User: The target is an SHSP domain-containing protein.

Target sequence: MDIYDKKPEEGIMDFEEFFDRFHNFVRHSRFSLEAVWRPSIDIVESDEEVIIFAELAGVNKSEVEITYKDGILRLRGNRKQPYAQNKKKFTQLEIEHGRFERLIKIEEKINAEEISVNLEEGILKIRLPFKERRKIIKVEIEE

Starting binder: HNDPFGTEENFRNYQKISYAEWMIENAKKLIKAMEVEYDEEELKELLKLLQMLLKHLKKMKKEAKVAKDEIEELIKQVESLIEKVKKLL

Computed backbone of the complex, before any changes:
């Protein structure tokens, strides 16, 4: 009964199902022009920090936005095409351009004031130091 | 310590916000294109999708523990886009 029932109520469809429908509409619209891509990332963790590497060749620093809030690091930006789109002949097109975004969950508590970011040679490096060192502190006593 | 701040729920909320921003950006582009080349069928479907997005955003704002201000801003943008589509139809 609950498997194939038609429109039992005026409910709101599940967000993920709705997003898929919206996404398909955009992709199949005859007016759609843009792809969205996802840069490759590596996440490395040590005792003192998380380091995120992102492959952003050809991305200008001014086009990168990084935010950290509520345990989520959000990397987003735009990679512009280096050539005019009205070129007459494209033999091979594989490099992804346009807007990009990655959301990264960070379970450790981060010292947000010490986050540092560097973009060199197309590699973005984000250092997220832990708020607390994991070492044990021993007390000194005087008398 | 798997989820010290409800990070999984926060992640889902920010993921939905990111999807909504993508939807809004593309809706703006489609509306701009259809201001030049009218397409009633596409405008009607876009209107329906924007209205569904608005319902989702309002539900998200009501239930959200974080990012309420971001969701409210998105609601305002979707309402504006809905009005633009209605004027084109």
């Amino acid at each position: 009964m609950d498997i194939y029932d038609k429109k039992p109520e005026e409910g709101i469809m599940d967000f993920e199902e709705f997003f898929d429908r919206f996404h398909n509409f955009v992709r199949h619209s005859r007016f759609s022009l843009e792809a969205v891509w996802r840069p490759s990332i590596d996440i490395v963790e040590s005792d003192e920090e998380v380091i995120i590497f992102a492959e952003l060749a050809g991305v200008n620093k001014s086009e990168v936005e990084i935010t950290y809030k509520d345990g989520i690091l959000r990397l987003r930006g735009n990679r512009k095409q280096p050539y005019a789109q009205n070129k007459k002949k494209f033999t091979q097109l594989e490099i992804e351009h346009g807007r990009f975004e990655r959301l990264i969950k960070i379970e450790e508590k981060i010292n947000a004031e010490e986050i540092s970011v560097n973009l060199e040679e197309g590699i973005l490096k984000i250092r997220l130091p832990f708020k607390e060192r994991r070492k044990i502190i021993k007390v000194e006593i005087e008398e | 310590h798997n989820d010290p701040f409800g990070t999984e729920e926060n992640f889902r909320n920010y993921q939905k916000i990111s999807y909504a921003e993508w939807m809004i950006e593309n809706a703006k582009k489609l509306i701009k294109a259809m201001e030049v080349e009218y397409d009633e069928e596409e405008l009607k479907e876009l209107l329906k999708l924007l209205q569904m997005l608005l319902k989702h955003l309002k539900k998200m704002k009501k239930e959200a523990k974080v990012a309420k201000d971001e969701i409210e801003e998105l609601i305002k943008q979707v309402e504006s886009l809905i009005e633009k589509v209605k004027k084109l139809l």

All structures and effects on binding discussed here are computational predictions, not measurements.

What does F11M+Q15R+L49I+H56F do to the starting binder?

Model: Predicted binding is about the same, so the starting design remains the current lead. Binder Met11 keeps target Ile72 and Leu103 but loses Lys105, and Arg15 only grazes target Leu103. Binder Ile49 trades target Arg21 for Phe18, while Phe56 cannot make histidine's hydrogen bond to the backbone of target Met13. Gains and losses may offset each other.

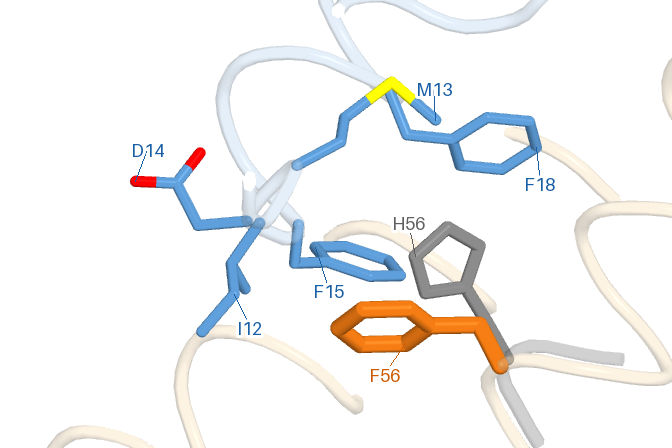
H56F is shown with the old side chain in gray, the new one in orange, and target Ile12, Met13, Asp14, Phe15 and Phe18 in blue. Here and below, any dashes link polar atoms that lie close in one sampled model; a bond that most other predictions lack is treated as absent in the text.

User: And H56F alone?

Model: The modelled interface holds level, and the mutation is not kept. The binder shifts, and Phe56 touches only target Phe15, giving up Ile12, Phe18 and the bond to Met13. That hydrogen bond appears dispensable.

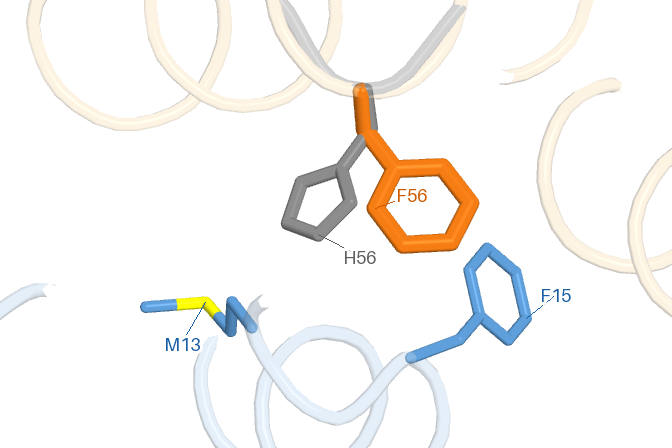
H56F is shown near target Met13 and Phe15, with the old binder overlaid on the new pose.

User: What about E42M?

Model: Predicted binding is stronger, and this variant becomes the current lead. In the binder's second helix, Glu42 hydrogen-bonds to target Ser29 and rests against Phe31. Methionine loses the bond but touches both residues and adds target Phe25. A flexible, nonpolar side chain probably suits this aromatic patch better than a carboxylate.

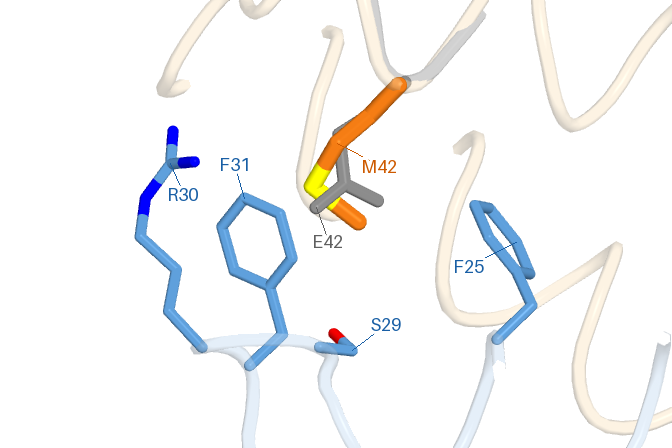
E42M is shown with target Phe25, Ser29, Arg30 and Phe31.

User: How does L30Y+L49Q+L53V+V66A fare?

Model: The modelled interface deteriorates sharply. In the current lead, binder Leu30, Leu49 and Leu53 together cover target Phe18, Phe22, Phe25 and Phe31, and Val66 meets target Asp70. The variant cannot be placed reliably, so its contacts are unknown. Changing the size and polarity of these leucines plausibly disrupts hydrophobic packing, but no single mutation can be blamed.

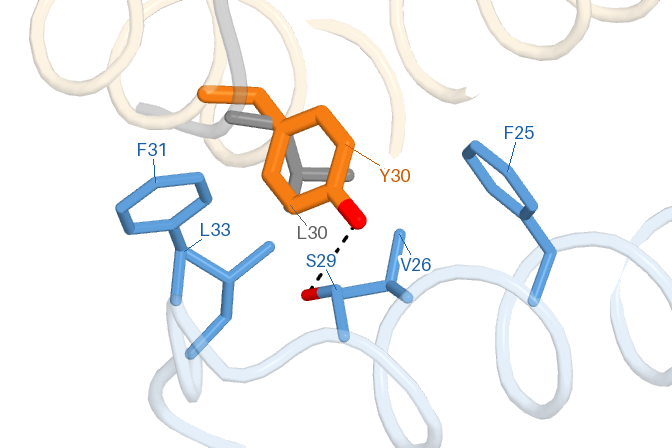
L30Y is shown with target Phe25, Val26, Ser29, Phe31 and Leu33.

User: And F5Y+T7E+Y14D+M23Y?

Model: Predicted binding is far weaker, again with no dependable placement. In the current lead, binder Phe5 touches target Gly71 and Lys109, Thr7 meets target Lys105, and Tyr14 lies across target Asp70, Ile72 and Leu103. Aspartate at 14 could repel Asp70, and tyrosine might crowd the space binder Met23 fills among target Phe18, Phe19 and Phe22. Neither effect is isolated.

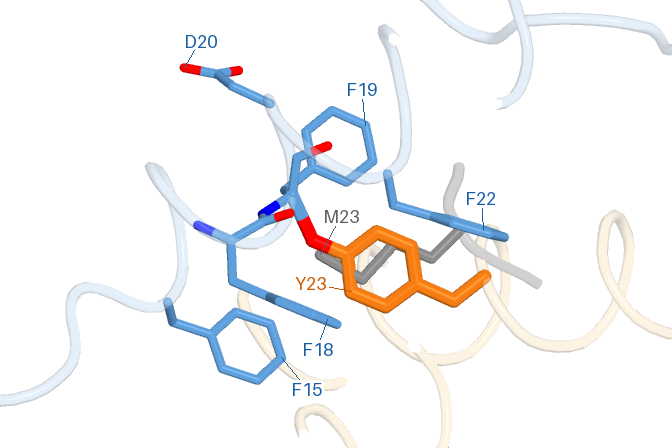
M23Y is shown with target Phe15, Phe18, Phe19, Asp20 and Phe22.

User: What happens with F11E+W22S+E37T+H56F?

Model: The modelled interface deteriorates. Binder Glu11 loses phenylalanine's contacts with target Ile72, Leu103 and Lys105, and Ser22 loses tryptophan's with target Phe19, His23 and Val26. Binder Thr37 cannot form the salt bridge to target Arg30. Since H56F alone is neutral in the starting design, these losses are the likelier causes.

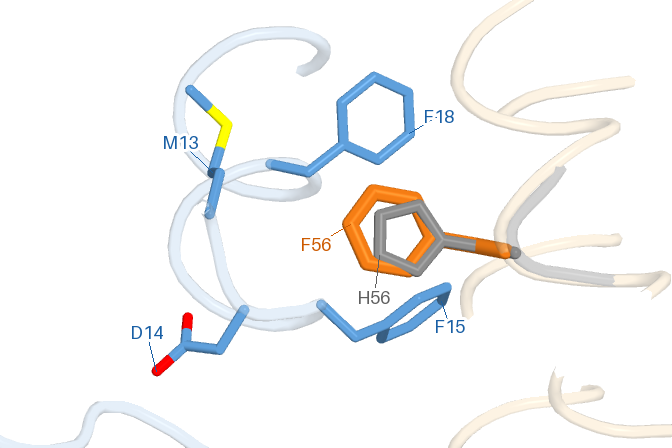
H56F is shown near target Met13, Asp14, Phe15 and Phe18, with the old binder overlaid on the new pose.

User: What about T7I+F11Y+K16R+K29R?

Model: The modelled interface improves, and all four mutations join the current lead. Binder Ile7 adds contacts with target Gly71 and Ile72, while Tyr11 preserves the packing of phenylalanine. Binder Arg16 stays against target Phe15 and gains a salt bridge to Glu16, and Arg29 reaches target Glu34 as well as Leu33. Extra nonpolar surface and complementary charge may both help, though their shares are unknown.

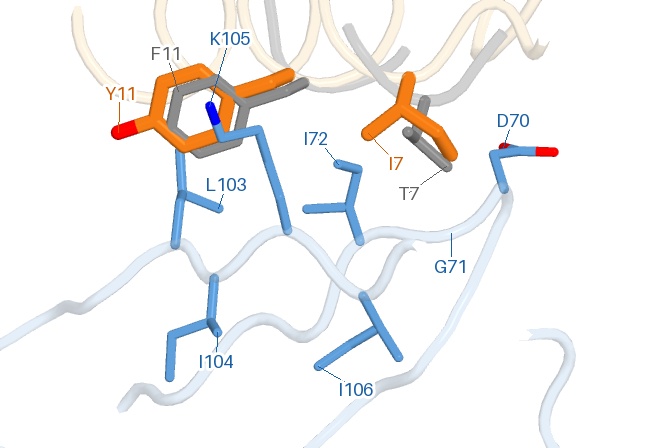
T7I+F11Y is shown with target Asp70 to Ile72 and Leu103 to Ile106.

User: And Y11W?

Model: Predicted binding is weaker. Tryptophan keeps target Lys105 and picks up Ile104, but leaves Ile72 and Leu103. Binder Asn10 also loses its hydrogen bond to the backbone of target Asp70. The double ring seems too bulky for a site that accepts phenylalanine or tyrosine.

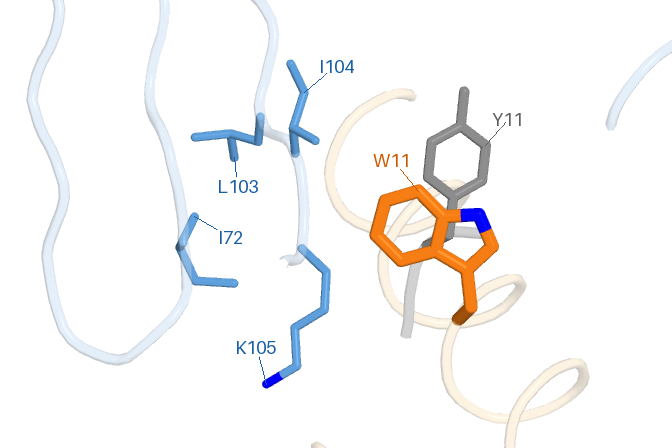
Y11W is shown with target Ile72, Leu103, Ile104 and Lys105.

User: What does E37W do?

Model: It makes predicted binding weaker. From a binder loop, Glu37 pairs with target Arg30 and leans on Phe31, whereas tryptophan finds no lasting partner. Even beside an aromatic residue, the charge pair appears more useful than another ring.

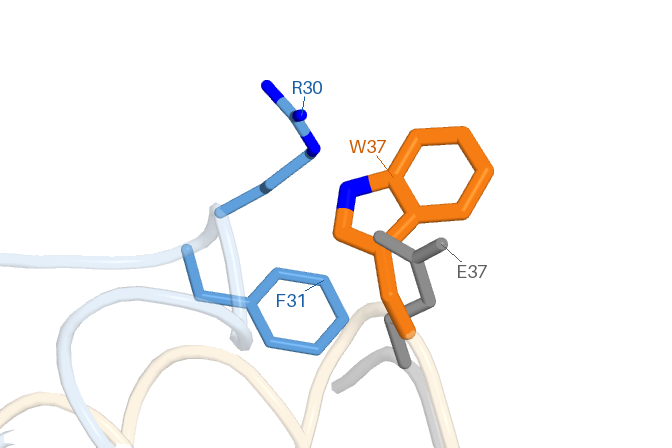
E37W is shown with target Arg30 and Phe31.

User: How about E8M+R12A+S18I+E37K?

Model: The modelled interface deteriorates. Binder positions 8, 12 and 37 lose their salt bridges to target Lys105, Glu16 and Arg30, respectively. Binder Ile18 touches target Leu103 in place of serine's hydrogen bonds to Arg74 and Glu101, and the binder moves. Together, these polar links probably help hold it in register.

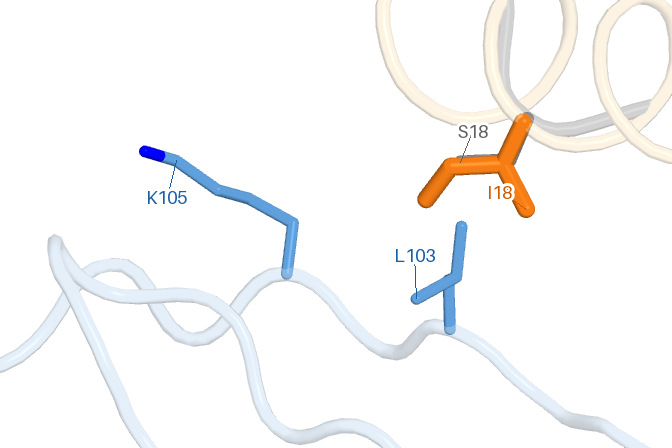
S18I is shown near target Leu103 and Lys105, with the old binder overlaid on the new pose.

User: And Y19M?

Model: Predicted binding is stronger, making this the current lead. Methionine touches target Phe15 and Phe19 just as tyrosine does. Elsewhere, binder Ile7 gains target Ile106 and Glu107, and Gln15 gains target Leu103. The slimmer side chain may let the first helix settle more closely.

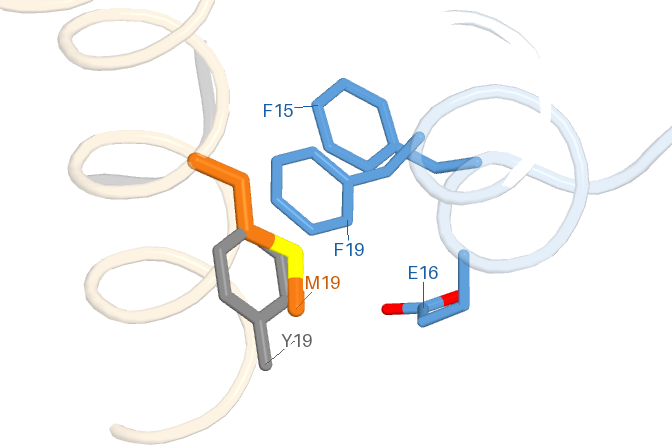
Y19M is shown with target Phe15, Glu16 and Phe19.

User: What about S80G?

Model: Predicted binding is essentially unchanged, and the current lead stands. Neither serine nor glycine at this position in the binder's third helix makes steady contact with the target, which fits the result.

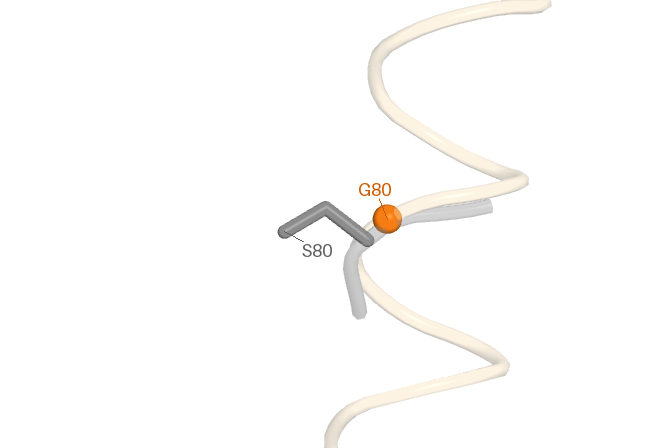
S80G is shown with no target residue close enough to draw.

User: And E72Q?

Model: The modelled interface deteriorates. This third-helix position has no consistent target partner before or after. Binder Gln15 loses target Leu103, but the contacts do not really explain the outcome.

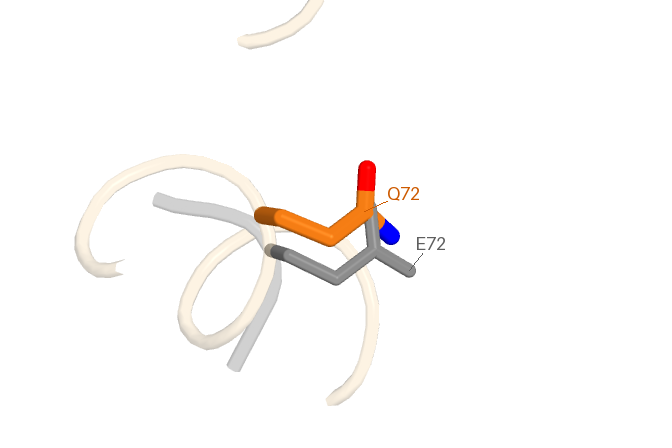
E72Q is shown with no target residue in drawing range.

User: How does R29N fare?

Model: Predicted binding is far weaker. Binder Arg29 lies against target Glu34, whereas asparagine merely brushes Leu33. Far along the same helix, binder Ile7 loses target Gly71, Ile106 and Glu107. A long, positive side chain at 29 may help position the whole helix.

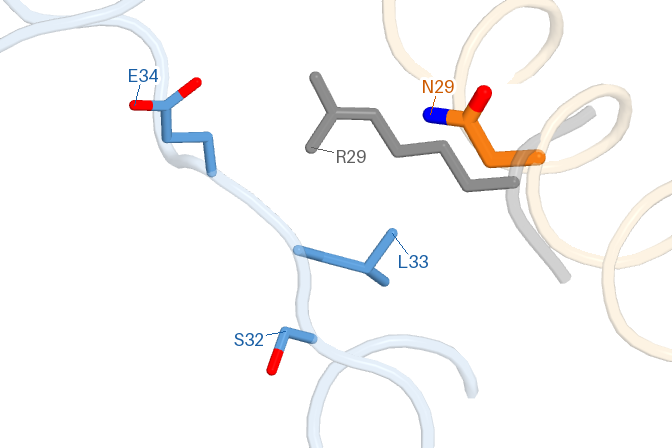
R29N is shown with target Ser32, Leu33 and Glu34.

User: What does E21D do?

Model: The modelled interface deteriorates greatly. Binder Glu21 forms salt bridges with target Arg74 and Arg76, while aspartate pairs with Arg99 instead, and binder Ile7 again loses contacts. Aspartate has the same charge but is one methylene shorter, so reach appears to matter here.

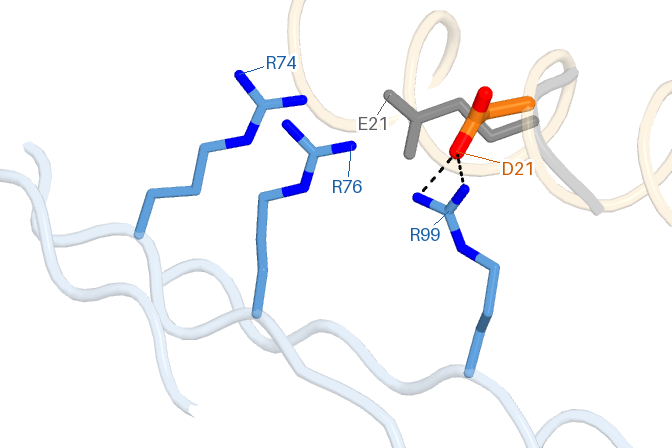
E21D is shown with target Arg74, Arg76 and Arg99.

User: And E21M?

Model: Predicted binding is much weaker. Methionine touches target Leu103, the bridges to Arg74 and Arg76 disappear, and the binder sits differently. Length without negative charge does not seem sufficient either.

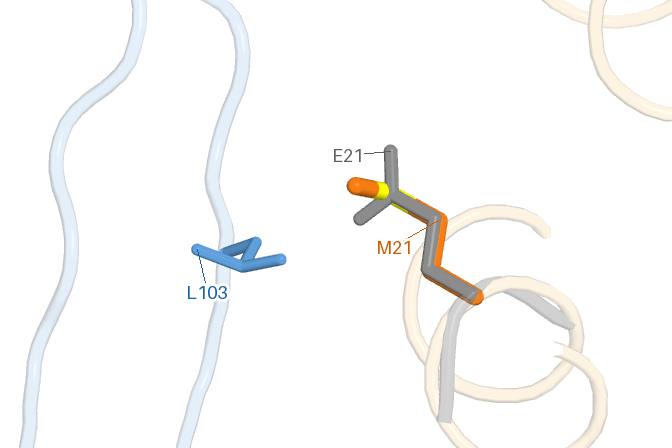
E21M is shown near target Leu103, with the old binder overlaid on the new pose.

User: What about N26H?

Model: This variant has weaker predicted binding. Histidine keeps asparagine's contacts with target Val26 and Glu34, including the backbone hydrogen bond, and adds Leu33. However, binder Ile7 loses target Ile106 and Glu107 while gaining Ile72. The ring may nudge the helix, so an extra local contact need not help overall.

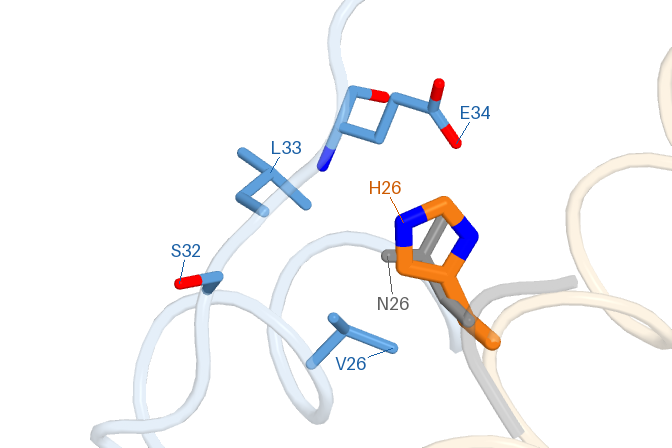
N26H is shown with target Val26, Ser32, Leu33 and Glu34.

User: And M52T?

Model: The modelled interface is about as good as before, so the current lead keeps methionine. Both side chains reach target Phe18 from the second helix, suggesting that this position tolerates a smaller residue.

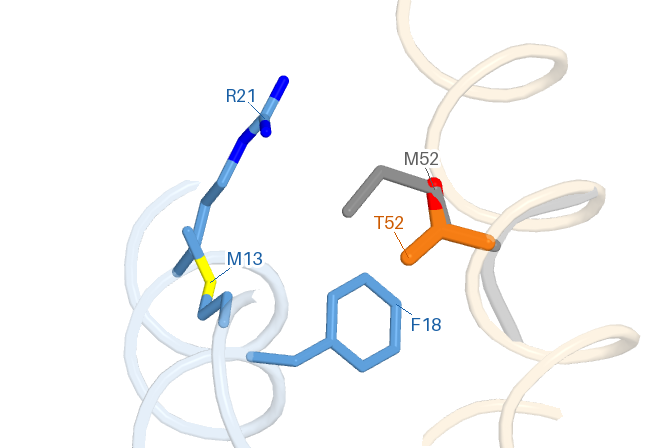
M52T is shown with target Met13, Phe18 and Arg21.

User: What happens with E8R+E21R+R29Q+E70L?

Model: Predicted binding is far weaker. Binder Arg8 and Leu70 forfeit salt bridges to target Lys105 and Lys69. Binder Arg21 pairs with target Glu101 but faces the like charge of Arg74, Gln29 bonds to the backbone of target Glu34, and the binder shifts. The other variants at 21 make E21R a likely contributor, though it is not isolated here.

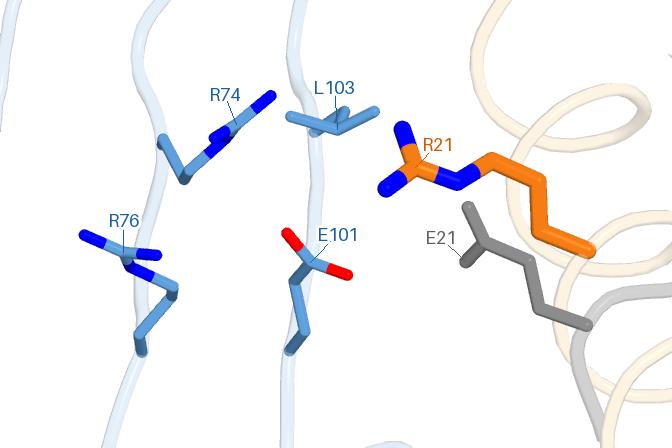
E21R is shown with target Arg74, Arg76, Glu101 and Leu103.

User: Which design comes out best overall?

Model: The one carrying T7I+F11Y+K16R+Y19M+K29R+E42M. Its predicted binding is far stronger than the starting design's, and its interface is modelled with confidence.

Final sequence: HNDPFGIEENYRNYQRISMAEWMIENAKRLIKAMEVEYDEEMLKELLKLLQMLLKHLKKMKKEAKVAKDEIEELIKQVESLIEKVKKLL

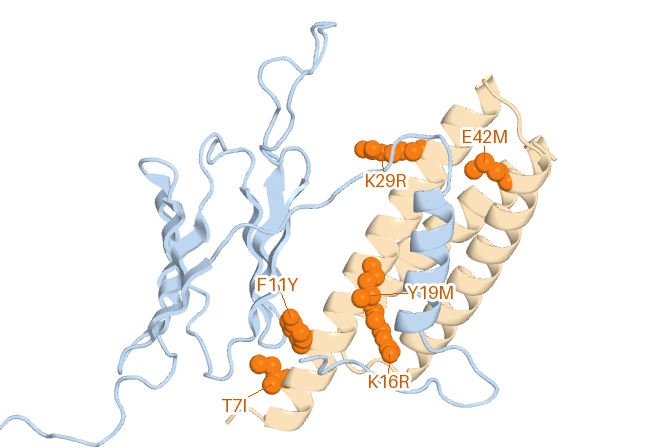
The final complex is shown with the target in pale blue, the binder in pale orange, and side chains that differ from the start as orange spheres.

User: What does this target want from a binder?

Model: The predictions favor nonpolar cover over the target's phenylalanines, from Phe15 to Phe31. Methionine at binder positions 19 and 42 has the most direct support, while Trp22, Met23, Leu30, Leu49 and Leu53 supply much of the remaining cover. At the target patch around Ile72, Leu103 and Lys105, they favor a single aromatic ring at binder position 11, accompanied by Ile7 and Tyr14.

Among polar residues, they favor binder Glu21 reaching target Arg74 and Arg76, Glu37 pairing with target Arg30, a long, positive side chain at 29 beside target Glu34, and asparagine over histidine at 26. Binder positions 52, 56 and 80 tolerate the substitutions tried.

They disfavor shortening or neutralizing binder Glu21, placing tryptophan at 11 or 37, shrinking Arg29 to asparagine, and disturbing several salt bridges or hydrophobic contacts at once.